# Designing a nanobody against a Rheinheimera DUF6795 domain-containing protein

Target sequence: MFSWFKKYDVHLSPAVRGTVLLDGKPLANAVVSRELHYDKEYVDRTSTDSDGNFSFPEKNIRSRKPGGLAEMRTRQVIVVQHQQKNYLLWYLTTSSIAPQQAIVQRLSSLNCDLTNDEQEHVFSNIEKPDFPHSTFSICRWAD

Starting nanobody, numbered sequentially along the chain: QVQLQESGGGLVQPGGSLRLSCAASGTIISVYDFGWYRQAPGKERELVASITRYGSIDYAESVEGRFTISRDNVKNTLYLQMNSLKPEDTAMYYCRDLMYLSWGQGTQVTVSS

In silico complex, binder last:
């Protein structure tokens, strides 16, 4: 009886830590929004501090969707707003419902200057090496 | 600045069809991911269809087989073809840029006899 109502732990996003700069200088009091879509949208917002830093907690949910026949994906989006323009800090889609090490590592250290161009960043997938991760971002990583 | 303007809504009988359009400026339909959302009175907005820049399409279960999302890259316009409309499809419909999280103004769809 209870197997028909089976719920799974679904990891939507690791904890996020990042820094927002404008031309090398911390950008304070900028609104940063995170939107996570799986079975519905989960939205939270924060603001950068005087050093340009921001964070979001890890987000997990309980869902029956992994037990269904349809393939589900999580879309992860993080933007910062400055002067009525949104800048893309992170955009990634994954079918995994578990934390993925390379994504955890990259989201722990977003270094984002608003003067950077948006780029596609391809990086190793530790759990499935044949299927690299990709994100679109103005952020840069030191690797 | 991204601007999205929906059109094509209206009153239609059950079983009818409508085609919604979303004209985009300040963004490029072929470069970013886009979606159609709807919001019925007293309900939260829900994603009904999405299309990625690579052409991957997803539909909500409630509309699959009846709605078709598409785009015209030359006109920089996103479309939602809605067939076999039901009263429960009555809602305000919104176009959205899914990468930069920008909303359109909305267009009303009402399905009633």

Nothing here comes from measurement: every structure and every effect on binding is a prediction.

## Step 1: L101Y

Q: Say we engineer L101Y into the binder. Is the prediction a gain, a loss or no real change in binding?

A: A large predicted loss. The binder's L101, in CDR3, rests against the target's E35, V77 and V79. With tyrosine there, the complex cannot be placed reliably. The bigger ring may not fit, though there are no dependable contacts to confirm this. The baseline, our best design so far, remains the starting sequence.

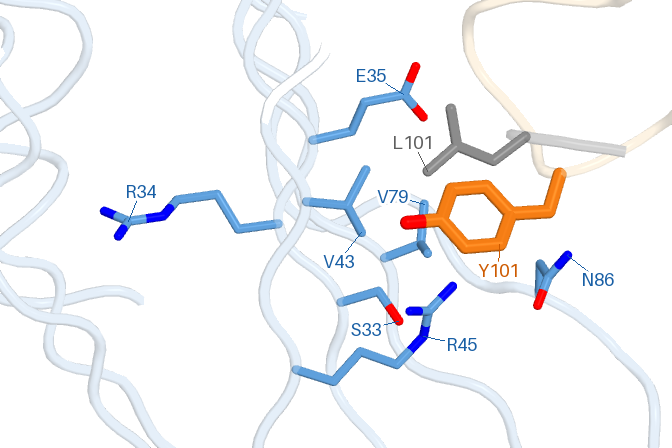
L101Y near target E35, V79 and N86, with the old side chain in gray, the new one in orange and target residues in blue. Each close-up shows one of several predicted models, with close polar atoms joined by dashes; the text goes by what most predictions agree on, which may be fewer bonds.

## Step 2: D33E/S56D

Q: What's the predicted effect of D33E/S56D on binding?

A: Strongly positive. In CDR1, D33 lies against the target's Y91 and hydrogen-bonds to it. Glutamate, one carbon longer, keeps those contacts and adds salt bridges to the target's R73 and R75. Elsewhere, binder Y32 gains a hydrogen bond to target E118, and binder R53 a salt bridge to target E120.

Position 56, in CDR2, makes no lasting contact before or after. Glutamate's reach is a plausible explanation, but this step cannot separate the substitutions. Both join the baseline.

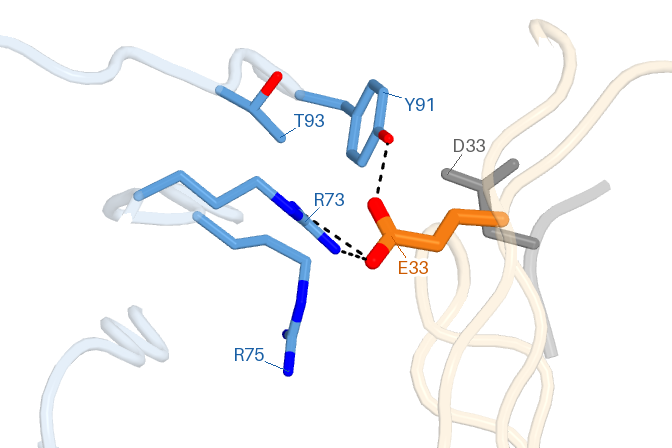
D33E with target R73, R75, Y91 and T93.

## Step 3: E33D/Y54D

Q: Is E33D/Y54D expected to make the binder stick better?

A: No, predicted binding gets much worse. Aspartate at 33 keeps the target's Y91 but loses R73 and R75. In CDR2, Y54 only grazes the target's E120, and D54 makes no stable contact. Binder R53 also loses its salt bridge to E120. A new negative charge near that glutamate could add to the damage, but the blame cannot be divided here. We keep neither substitution.

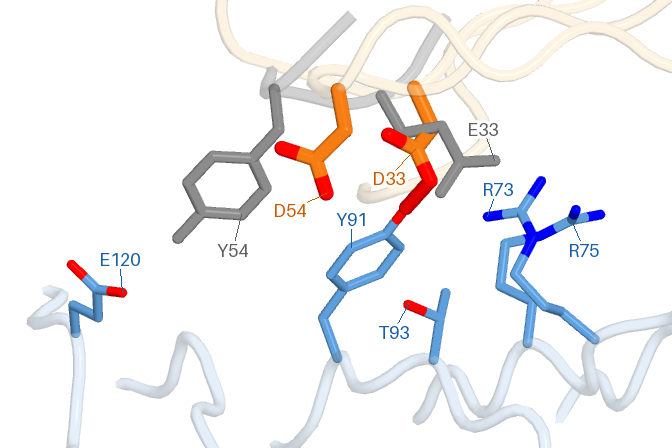
E33D/Y54D with target R73, R75, Y91, T93 and E120.

## Step 4: E33D/L101G

Q: Is this binder improved by E33D/L101G?

A: It appears not; modelled binding worsens sharply. Position 33 again loses its salt bridges, while glycine at 101 has no side chain to cover the target's E35, V77 and V79. Binder Y37 gains a hydrogen bond to target R75, and binder Y32 loses its bond to E118. Either substitution could be costly, and the baseline stands.

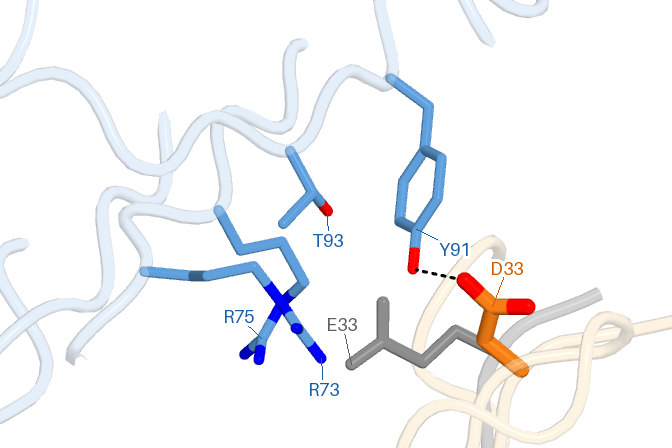
E33D with target R73, R75, Y91 and T93.

## Step 5: L101I

Q: Would L101I hurt how this binder sticks to the target?

A: Yes, it's predicted to hurt. Isoleucine touches the same target residues as leucine, E35, V77 and V79, so the contacts alone don't explain the loss. It branches closer to the backbone, which may fit less well. Together with the tyrosine and glycine results, this suggests a site sensitive to shape as well as size. L101 stays.

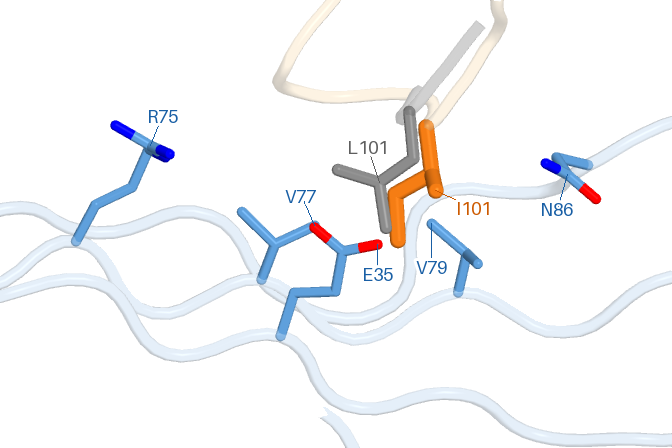
L101I with target E35, R75, V77, V79 and N86.

## Step 6: Y32A

Q: Say we put Y32A into the binder. Gain, loss or no real change?

A: A predicted gain. The CDR1 tyrosine leans on the target's E118 and hydrogen-bonds to it, whereas alanine makes no lasting contact. Losing those interactions doesn't explain an improvement. Perhaps the ring carries a cost, such as crowding or shielding the glutamate from water. A32 enters the baseline.

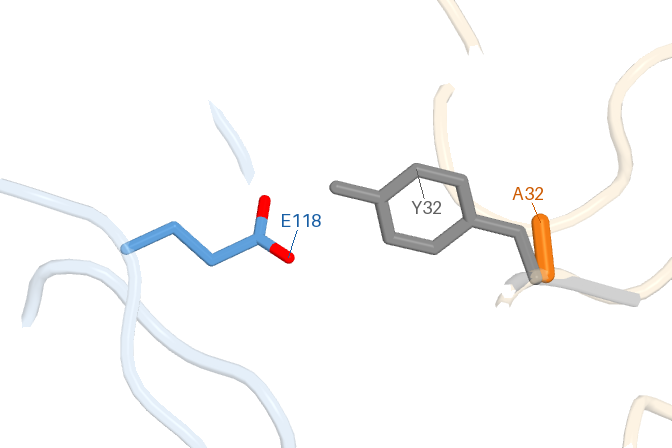
Y32A with target E118.

## Step 7: D58W

Q: What's the predicted effect of D58W on binding?

A: Neutral. The binder's D58, in CDR2, forms a salt bridge with the target's R73. Tryptophan gives that up and settles against the target's H37 instead. A close approach between like charges, binder R96 and target R75, also disappears. These gains and losses may roughly cancel, and we keep D58.

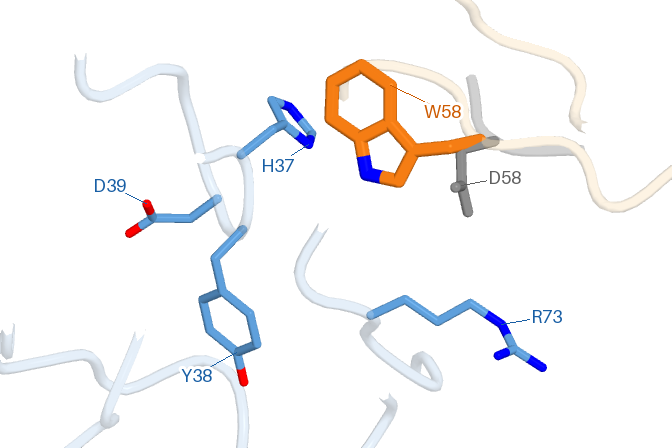
D58W with target H37, Y38, D39 and R73.

## Step 8: Y100H

Q: Does Y100H make the binder stick better in the model?

A: Yes, it improves predicted binding. In CDR3, Y100 hydrogen-bonds to the target's E118, makes a backbone hydrogen bond to N86 and rests on L88. Histidine preserves the hydrogen bonds and lets go of L88, so a smaller polar ring seems sufficient.

The like-charge approach between binder R96 and target R75 goes away too. That may help, although the same relief comes without a net gain in step 7. H100 joins the baseline.

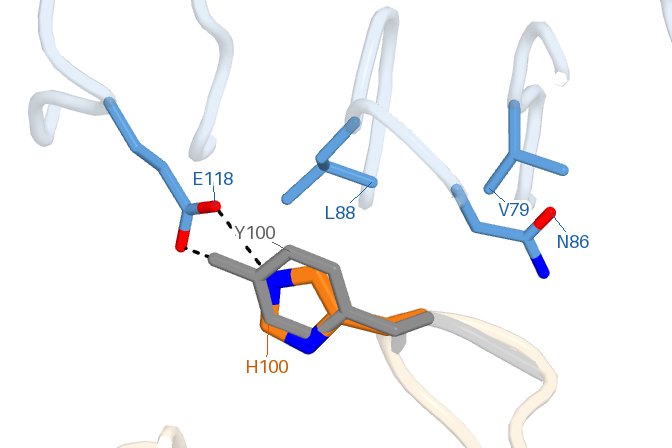
Y100H with target V79, N86, L88 and E118.

## Step 9: D58W

Q: With H100 in place, is the binder improved by D58W?

A: It appears not; predicted binding hardly changes. Tryptophan again trades the salt bridge to target R73 for contact with H37, and binder E33 now also nestles against target R75. Similar results on two baselines suggest that position 58 can work through either charge or aromatic contact. D58 remains.

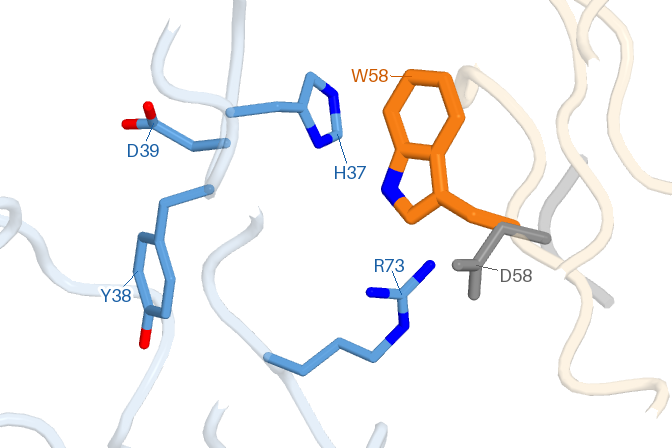
D58W with target H37, Y38, D39 and R73.

## Step 10: R96Y

Q: Would R96Y hurt binding?

A: Yes, it's predicted to hurt badly. The binder's R96, in CDR3, forms salt bridges with the target's E35 and E41. Tyrosine offers only a hydrogen bond to E35. Binder L47 also leaves target H37, and binder D58 loses its bridge to R73. The arginine probably both complements the acidic pair and holds the neighboring interface in position, so it stays.

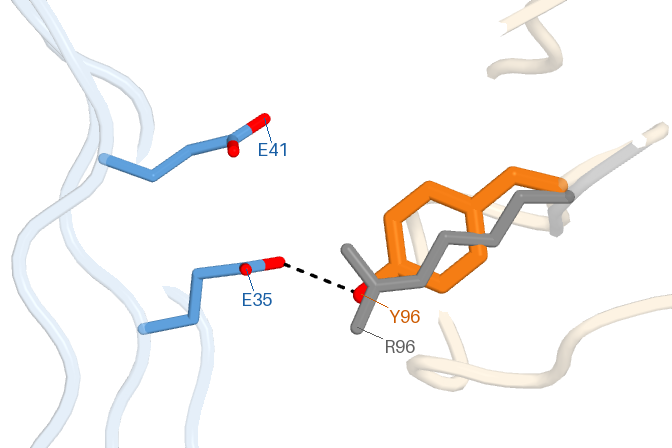
R96Y with target E35 and E41.

## Step 11: E33K/H100T

Q: Say we introduce E33K/H100T. Gain, loss or no real change?

A: A large predicted loss. In the baseline, E33 engages the target's R73, R75 and Y91, while H100 bonds to N86 and E118. The variant yields no trustworthy binding arrangement. Lysine would likely repel the arginines, and threonine may be too short to reach E118, but neither effect is isolated. The baseline is unchanged.

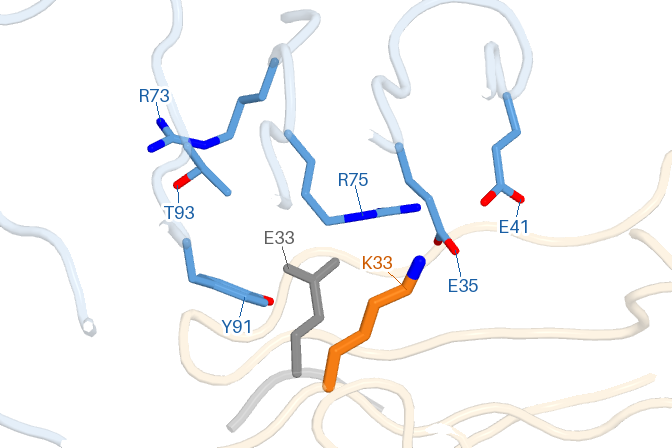
E33K with target E35, E41, R73, R75, Y91 and T93.

## Step 12: L98Y

Q: What does L98Y do to predicted binding?

A: The effect is strongly negative. Leucine and tyrosine at this CDR3 position both lie against the target's R75, but the surroundings change. Binder E33 loses its hold on target Y91, and binder Y37 no longer rests against E41. New contacts appear from binder Q1 to target K85 and from binder V31 to target F136. The larger ring may push the nanobody out of its preferred position. We keep L98.

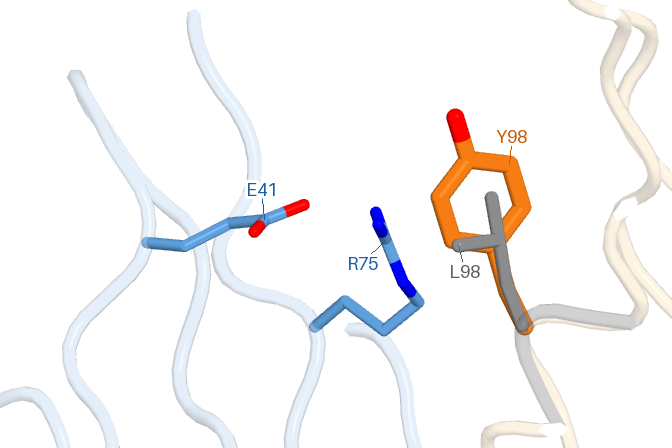
L98Y with target E41 and R75.

## Step 13: L98I

Q: Is L98I expected to make the binder stick better?

A: No, predicted binding stays roughly where it is. Isoleucine maintains the contact with target R75, and binder E33 also settles against that arginine. Position 98 seems to accept different branching as long as the side chain stays about leucine's size. The baseline retains L98.

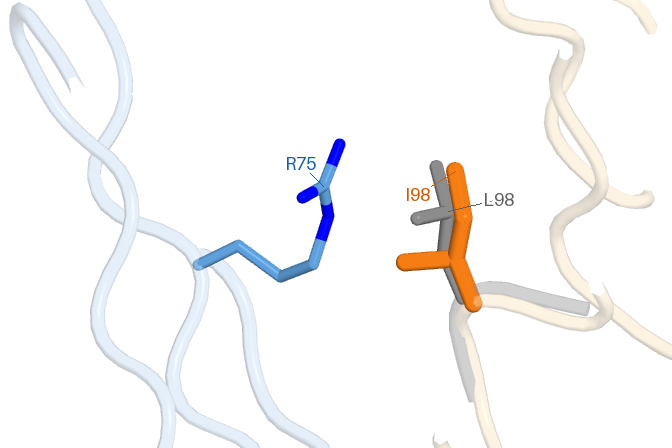
L98I with target R75.

## Step 14: E33D

Q: Is this binder improved by E33D on its own?

A: It appears not; predicted binding worsens. Aspartate keeps its contact and hydrogen bond with the target's Y91 but loses the salt bridges to R73 and R75. This step isolates position 33, and since the charge is unchanged, it points to glutamate's extra reach as the useful feature. E33 stays.

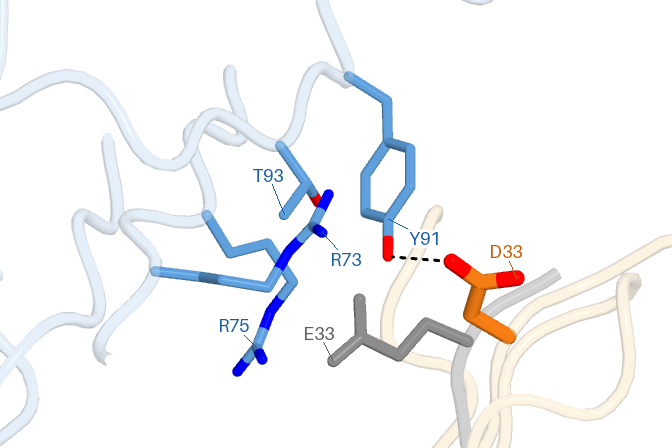
E33D with target R73, R75, Y91 and T93.

## Step 15: T52D

Q: Would T52D hurt how this binder sticks?

A: No, the prediction shows no real effect. In CDR2, T52 just brushes the target's R73, and aspartate turns that into a salt bridge. R73 already pairs with the binder's E33 and D58 in the baseline, so another acid may have little to add. We keep T52.

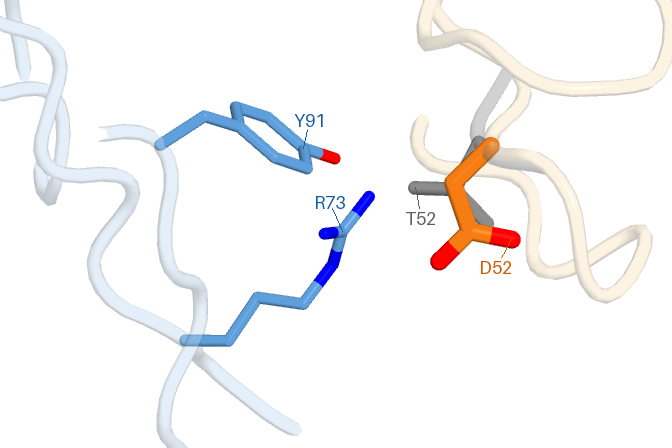
T52D with target R73 and Y91.

## What this target wants from a binder

The best design carries Y32A/D33E/S56D/Y100H. It is predicted to bind much better than the start, with a confidently modelled interface.

Final sequence: QVQLQESGGGLVQPGGSLRLSCAASGTIISVAEFGWYRQAPGKERELVASITRYGDIDYAESVEGRFTISRDNVKNTLYLQMNSLKPEDTAMYYCRDLMHLSWGQGTQVTVSS

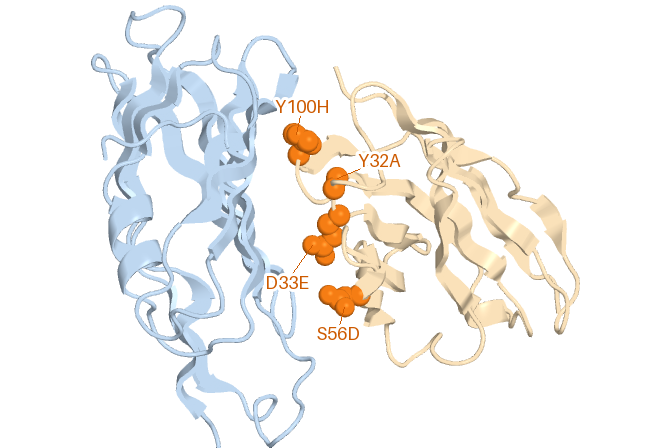
The final complex, with the target in pale blue, the binder in pale orange and side chains that differ from the start as orange spheres.

The predictions favor complementary charges with enough reach. The binder wants glutamate at 33, to meet the target's R73, R75 and Y91, and arginine at 96, to meet E35 and E41.

They also favor closely fitted hydrophobic side chains: leucine at 101 against the target's E35, V77 and V79, and leucine or isoleucine at 98 against R75. Histidine at 100, bonding to the target's N86 and E118, is preferred to tyrosine, as is alanine at 32. Position 58 accepts aspartate or tryptophan, and the contribution of S56D is unresolved.

The binder's framework residues Y37 and L47 meet the target's E41 and H37, respectively, while binder R53 and M99 cover F136, with M99 also touching Y91. None of these is varied, so their preferences remain untested.

The predictions argue against shortening E33, probably against reversing its charge, and against tyrosine at 96, 98 or 101. Even isoleucine is disfavored at 101, and an extra acid at 52 brings no clear predicted benefit despite its new salt bridge.